Scientist: Here are the two chains, target first.
Target, dUTP diphosphatase: MTTSLMRSQTGSARGDTGRRTMLVSIKLDDGAYLPDRAHSTDAGADIRTPEPVVVMPNGSAVVKTGVHVQLPSGTVGIIKSKSGLNVKHNITSEGVIDEGYSGEIVVKLYNHGNRCVSFDRGDKVSQLLIVPVLYPSYIQVEEIAGGDRGNNGFGSTGR
Starting binder, 82 residues: DAKELRKALVEMLEAAAEDGEINVPDSIEQLEELREHVAKQLSKKSGDPKSKKLQIAVGDKTFRLDREEMKEFFERLNKLLA

Modelled complex:
């Protein structure tokens, strides 16, 4: 009997359907671009600007993307800088999209550099990650257990 | 010189938008870069309106220029940078 082999093959079957079960509904306003990944294992889907934009040094631009996303239950949408834009052009972006938000995704681009940075229509300006998230209820306590890291993480309150 | 250029740029941008404080770059290179990008948008031929507006972000202000406004802005940039 090779029960372990049968269980291994069931893992393969899950591999075939794992990506398909991660379908996310998106509505696009006129002229908007569908977020997509350049590679299937990229953490984020590229968000593109529907209009050309120039961000002057030390400036910031609000890019209305025309993208509306229906986040899966128990997930959050994260807007994050693309590393190339950050490293090479000093462009950052960030944002949190709550579950249940169906409005237009808006990306704010910050230019921290001393050069103009321009984007043509359809250029990648940011990325969208969809990440599992917890919704805990918090209970206030007097002290936190877990002295394993008994370093000074809690500062002077180390009582 | 750079002060006069910045002043003229601010006046042109304010004419295309509401009032407010504008943090305009002091560098001629930054203005030349802006001119190049405006010229690039003007050289594109497209029959339809949405892709025709250019967004220019200066400080925390945004100016959206249609094609006629881009032409006027480009001409004034050329004058200032001449």
């Amino acid at each position: 009997m090779t029960t372990s082999l049968m269980r291994s093959q069931t893992g393969s079957a899950r591999g075939d359907t794992g990506r398909r079960t991660m379908l996310v509904s998106i509505k696009l306003d006129d002229g908007a671009y569908l977020p997509d990944r350049a590679h299937s294992t990229d953490a984020g889907a590229d968000i593109r600007t529907p209009e050309p934009v120039v961000v002057m040094p030390n400036g910031s631009a609000v890019v209305k993307t025309g993208v509306h996303v229906q986040l899966p239950s128990g997930t959050v949408g994260i807007i994050k800088s693309k590393s190339g834009l950050n490293v090479k052009h000093n462009i950052t972006s960030e944002g949190v999209i709550d579950e249940g938000y169906s409005g237009e995704i808006v990306v704010k681009l910050y230019n921290h550099g001393n050069r103009c940075v321009s984007f043509d229509r359809g250029d990648k300006v940011s990325q969208l990650l969809i990440v599992p998230v917890l919704y805990p209820s918090y209970i206030q306590v007097e002290e936190i257990a877990g002295g394993d890291r008994g370093n000074n993480g809690f500062g002077s309150t180390g009582r | 010189d750079a002060k006069e250029l910045r002043k003229a740029l601010v006046e042109m941008l304010e004419a295309a938008a509401e009032d407010g404080e504008i943090n305009v770059p002091d560098s001629i290179e930054q203005l030349e870069e802006l001119r190049e990008h405006v010229a690039k948008q003007l050289s594109k031929k497209s029959g339809d309106p949405k892709s025709k507006k250019l967004q220019i972000a200066v400080g925390d202000k945004t100016f959206r220029l249609d094609r006629e406004e881009m032409k006027e802005f480009f001409e004034r940039l050329n004058k200032l940078l001449a």
Which part of the target does this binder sit on?

Colleague: A patch built from two target strand segments, Val53 to Val55 and Asn58 to Val62, together with Ser118 and Phe119 and the loops around them. It is greasy in the middle, at Val54 and Met56, and charged at the edges, with Arg115 on one side and Asp120 on another. The binder lays helix 2 and strand 1 across it. On helix 2, Glu33 pairs with the target's Arg115 and Lys40 with its Asp120, while Lys44, just past the helix, also reaches Asp120. On strand 1, the backbones of Gln55 and Ala57 hydrogen-bond to the target's backbone.

Scientist: And how are the effects of the edits known?

Colleague: Only by computation: a model predicts each complex, and its scoring of the interface stands in for binding. Nothing here is measured. Each mutant is compared with the parent sequence, meaning the best design so far.

Scientist: Start with Leu34Phe, in the middle of helix 2. Leu34 rests on the target's Met56. What does a larger, aromatic side chain do?

Colleague: This swap is predicted to destabilize the complex, so the starting design remains the parent sequence. Phe34 actually touches more of the target, reaching Val54 and Cys116 as well as Met56. The likely problem is bulk: extra contact doesn't help if a bigger ring disturbs the fit around it.

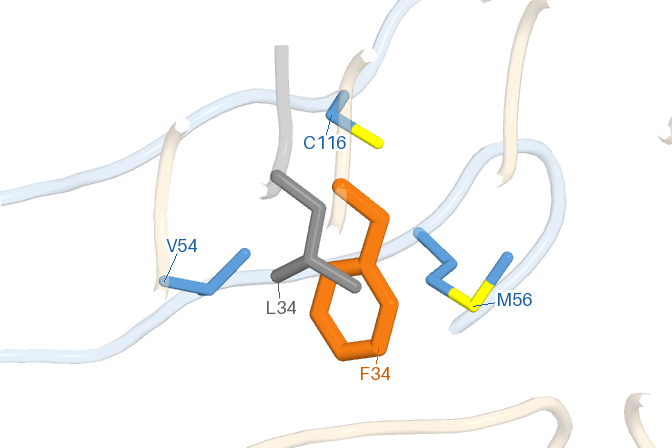
Close-up of Leu34Phe, with the old side chain in gray, the new one in orange and the target's Val54, Met56 and Cys116 in blue. Dashes in these pictures mark polar contacts in a single prediction; the text counts only contacts that most of the models share.

Scientist: Same position, Leu34Tyr. Now the ring carries a hydroxyl.

Colleague: It is computed to be strongly unfavorable, and the parent sequence stays. The model no longer settles on a reliable arrangement of the two chains, so there are no new contacts to interpret. Tyrosine shares phenylalanine's bulk and adds a polar group, which probably suits a greasy spot beside Met56 even less.

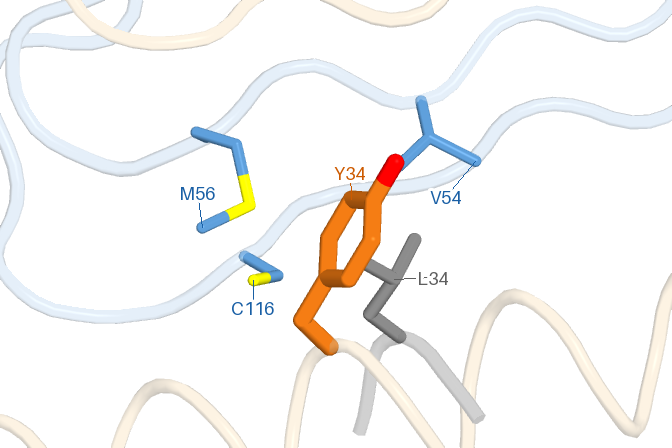
Close-up of Leu34Tyr, with the target's Val54, Met56 and Cys116.

Scientist: Next is Arg64Leu on strand 2. Arg64 forms a salt bridge with the target's Glu51, and leucine can't.

Colleague: The swap is predicted to be about neutral, and it isn't carried forward. Leu64 finds no lasting contact on the target, and two contacts elsewhere also go: Pro25 on Met56, and the salt bridge from Lys50 to the target's Asp30. Since the prediction hardly moves, the Arg64 salt bridge probably contributes little here.

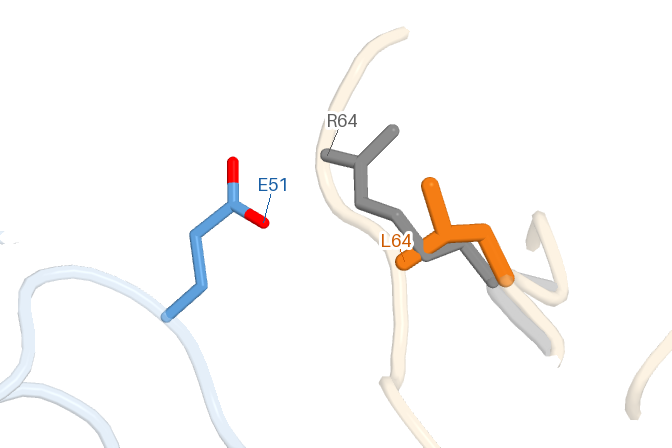
Close-up of Arg64Leu, with the target's Glu51.

Scientist: Back to helix 2 for His37Phe. His37 packs against the target's Val54 and Ser118 and hydrogen-bonds to Ser118. Phenylalanine gives up that hydrogen bond.

Colleague: This mutant is predicted to stabilize the complex, and Phe37 joins the parent sequence. The ring keeps Val54 and Ser118 and adds the target's Pro52, Phe119 and Asp120. A larger, nonpolar ring likely gains more from these neighbors than the lost hydrogen bond was worth. The contacts near Arg115 shift too: Glu29 now forms a salt bridge with it, and Gln30 moves from Pro57 and the backbone of Asn114 to Arg115 and the backbone of Cys116.

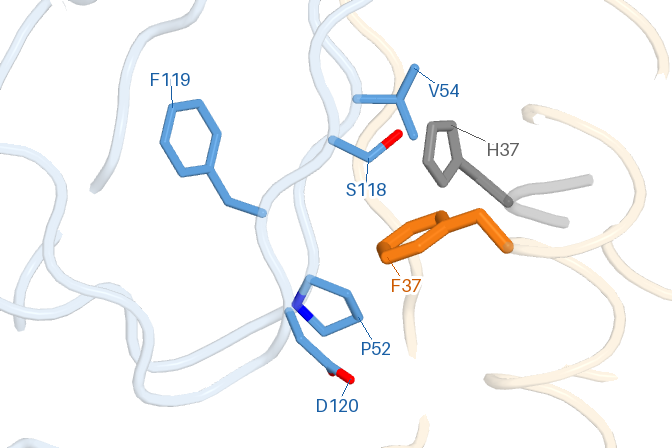
Close-up of His37Phe, with the target's Pro52, Val54, Ser118, Phe119 and Asp120.

Scientist: With Phe37 in place, take Ile56Gln. Ile56 is on strand 1, between Gln55 and Ala57, and only grazes the target's Val54 and Met56.

Colleague: It is computed to be highly unfavorable, so Ile56 is kept. Once again the model finds no dependable way to dock the chains. Glutamine is polar where isoleucine is greasy, which is a plausible cause, although the light contacts of Ile56 alone wouldn't foretell so large an effect.

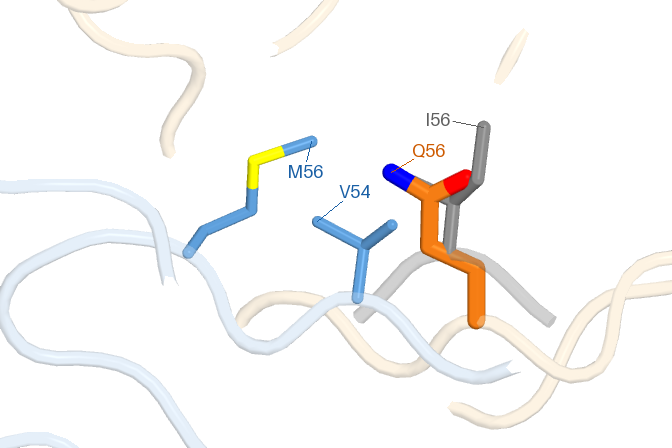
Close-up of Ile56Gln, with the target's Val54 and Met56.

Scientist: Then Val24Lys, near the start of helix 2. Val24 lies at the fringe, lightly touching the target's Met56 and Pro57.

Colleague: There is no real change in the prediction, and the parent sequence keeps Val24. Lys24 holds no stable contact with the target. Elsewhere, Gln30 picks up a hydrogen bond to the backbone of Asn114, and Ile56 packs on Val54. The position probably tolerates a charge because so little depends on it.

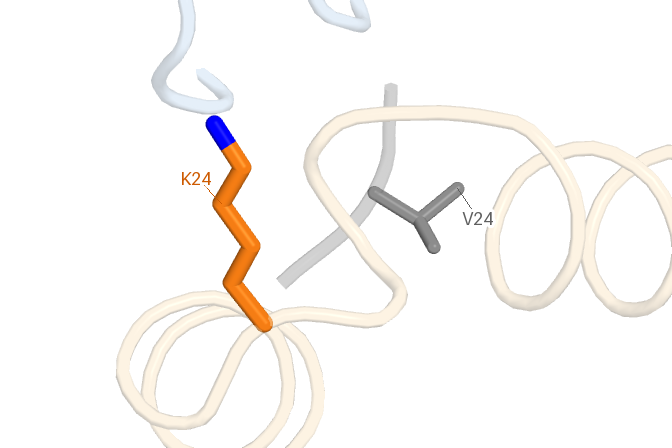
Close-up of Val24Lys, with the old binder laid onto the new pose and no target residue close enough to be drawn.

Scientist: Asp1Met, at the very first residue?

Colleague: Also predicted to be neutral, and not adopted. Neither Asp1 nor Met1 makes a lasting contact with the target, which fits the flat result.

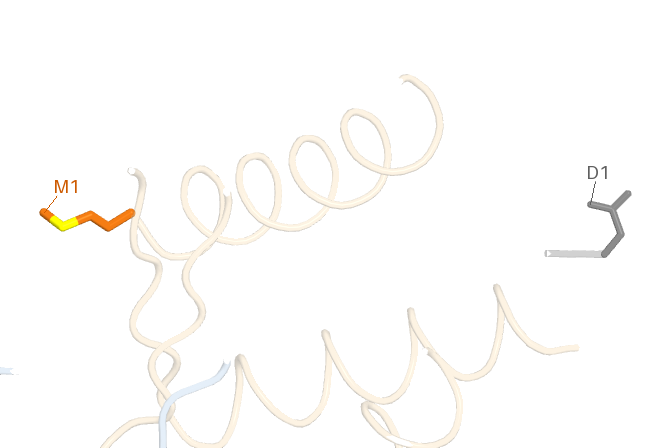
Close-up of Asp1Met, with the old binder laid onto the new pose and no target residue close enough to be drawn.

Scientist: Now Lys50Ala, in the loop before strand 1. In the current parent sequence, Lys50 just brushes the target's Gly31 and Pro50. Alanine removes the charge and most of the side chain.

Colleague: The complex is predicted to be about as stable as before, so Lys50 stays. Ala50 packs on the target's Arg121 instead, and Ile56 now packs on Met56. The lysine had no salt bridge left to lose in this parent, which may be why removing it costs nothing.

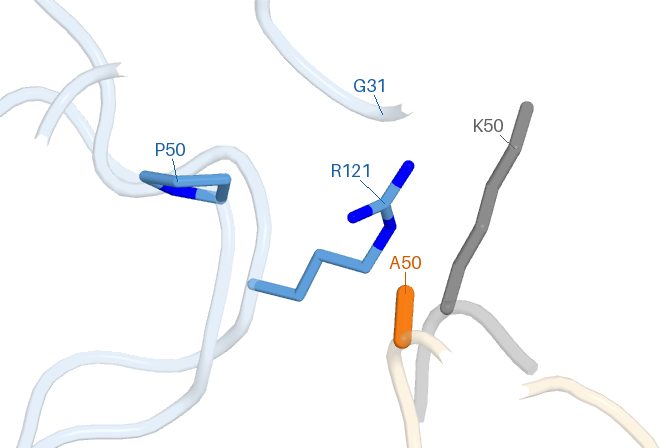
Close-up of Lys50Ala, with the target's Gly31, Pro50 and Arg121.

Scientist: A few residues on, Lys53Leu. Lys53 skims the target's Glu51 and Pro52.

Colleague: That swap is computed to be neither favorable nor unfavorable, and it isn't kept. Leu53 still grazes Pro52 but no longer reaches Glu51. Losing a positive charge near that glutamate doesn't register, probably because the contact was slight to begin with.

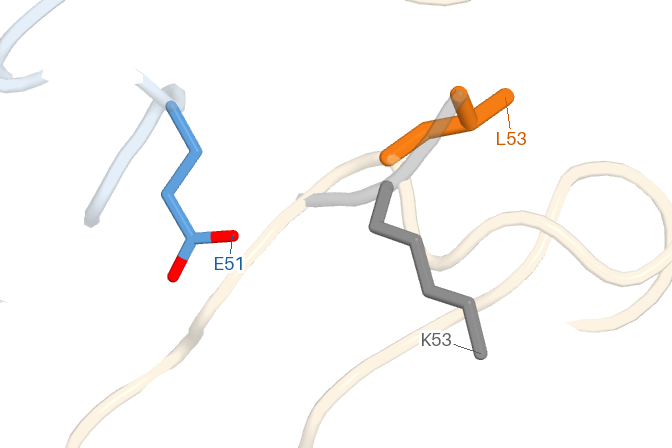
Close-up of Lys53Leu, with the target's Glu51.

Scientist: What about Arg76Leu? It is on helix 3, away from the target, and Arg76 touches nothing there.

Colleague: It is computed to be favorable, and Leu76 is carried forward alongside Phe37. Leu76 doesn't touch the target either. The gains appear elsewhere: Leu9 and Met12 on helix 1 now pack on the target's Met56, and Gln30 hydrogen-bonds to the backbone of Asn114. How a change on helix 3 leads to those contacts isn't something the contacts themselves explain.

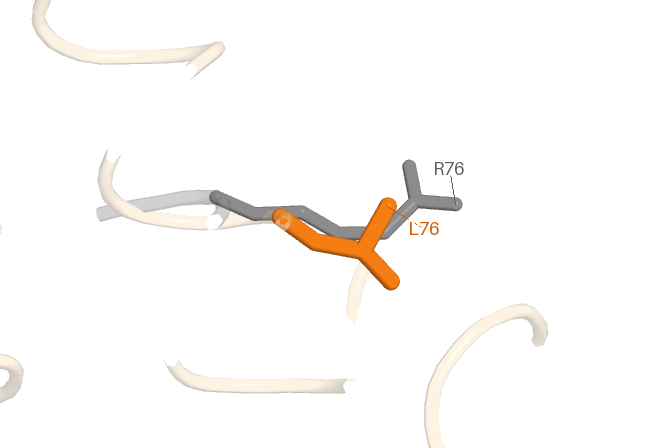
Close-up of Arg76Leu, with no target residue close enough to be drawn.

Scientist: Glu68Ala is on helix 3 as well, and also clear of the target.

Colleague: No meaningful shift is predicted, so Glu68 remains. Neither side chain has a steady contact with the target, and nothing else at the interface changes noticeably.

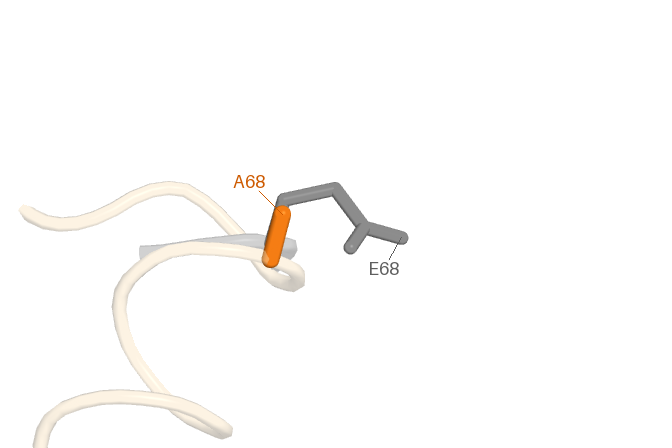
Close-up of Glu68Ala, with no target residue close enough to be drawn.

Scientist: Position 53 again, this time Lys53Arg, which keeps the positive charge.

Colleague: The prediction stays level, and Lys53 is retained. Arg53 skims the same Glu51 and Pro52 on the target. With leucine neutral here too, the side chain at 53 seems to matter little.

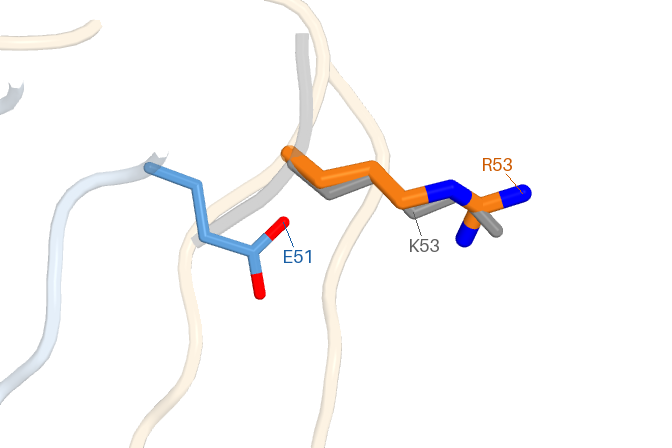
Close-up of Lys53Arg, with the target's Glu51.

Scientist: Ile56Val, then. Ile56 now packs on the target's Val54, and valine is just slightly smaller.

Colleague: Even so, this swap is predicted to destabilize the complex, and isoleucine stays. Val56 still packs on Val54, so the list of contacts doesn't account for the loss. The smaller side chain may simply fill the space less well.

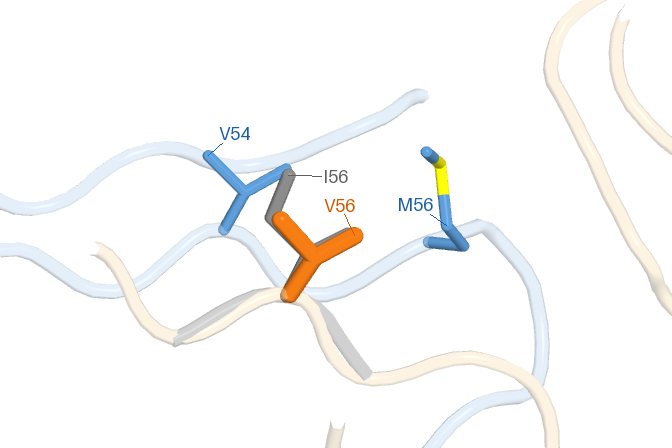
Close-up of Ile56Val, with the target's Val54 and Met56.

Scientist: Gln41Lys, toward the end of helix 2. Gln41 packs on the target's Pro52, and Asp120 is nearby. Does a positive charge pay off?

Colleague: It is computed to be unfavorable, so Gln41 is kept. Lys41 does form a salt bridge with Asp120 and still packs on Pro52, but Phe37 loses its contact with the target's Phe119. Binder Lys40 and Lys44 already serve that aspartate, so a third positive charge is probably redundant and may repel the other two.

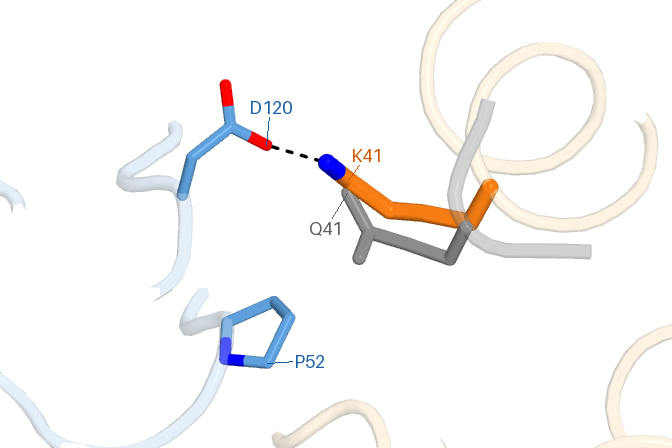
Close-up of Gln41Lys, with the target's Pro52 and Asp120.

Scientist: And Ile56Thr, close to valine in size but with a hydroxyl?

Colleague: It is predicted to destabilize the complex severely, and the parent sequence is unchanged. The model can't place the chains with any confidence. Valine costs less than threonine or glutamine, so polarity looks like the heavier penalty at this position.

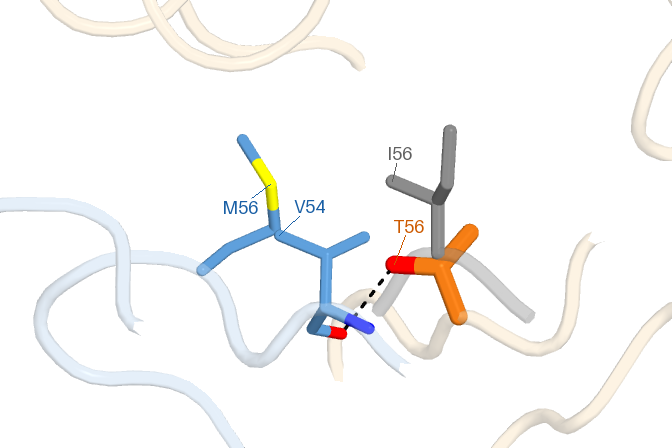
Close-up of Ile56Thr, with the target's Val54 and Met56.

Scientist: So which design stands at the end?

Colleague: The one carrying His37Phe and Arg76Leu. It is predicted to be far more favorable than the starting design, with a confidently modelled interface, though whether it binds in reality is unknown.
Final binder: DAKELRKALVEMLEAAAEDGEINVPDSIEQLEELREFVAKQLSKKSGDPKSKKLQIAVGDKTFRLDREEMKEFFELLNKLLA

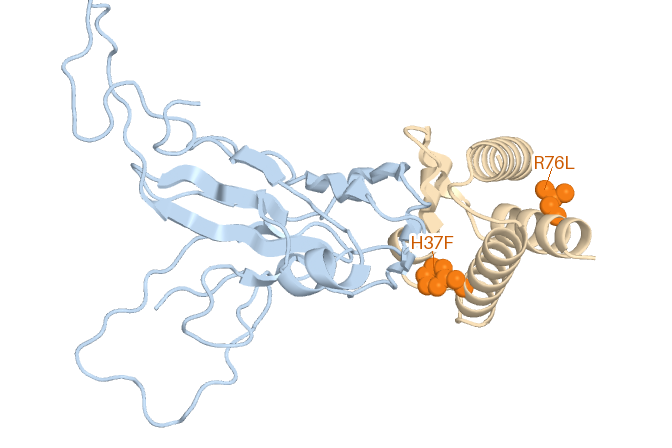
The whole final complex, with the target in pale blue, the binder in pale orange and the side chains that differ from the start as orange spheres.

Scientist: What does this target want from a binder, then?

Colleague: The predictions favor a greasy center with charges matched at its edges. Position 37 does best with a large, nonpolar aromatic, set among the target's Pro52, Val54, Ser118 and Phe119. That preference doesn't extend to position 34, where leucine outranks both phenylalanine and tyrosine. Position 56 calls for isoleucine: valine is a step down, and the polar threonine and glutamine are much worse.

Scientist: And the charges?

Colleague: Glu29 and Glu33 face the target's Arg115, while Lys40 and Lys44 face Asp120. That pairing makes chemical sense, but none of the four was varied, so their worth is untested. Adding another lysine at 41 is predicted to hurt. The backbone pairing of Gln55 and Ala57 with the target's strand also runs through the final model, likewise untested.

Scientist: Where is there freedom?

Colleague: At positions 1, 24, 50, 53, 64 and 68, where the swaps tried come out neutral. Position 76 is the reminder not to judge by contact alone: leucine there is predicted to help without touching the target, for reasons that remain open. What to avoid is clearer: polar groups at 34 and 56, extra bulk at 34, and surplus positive charge beside Asp120.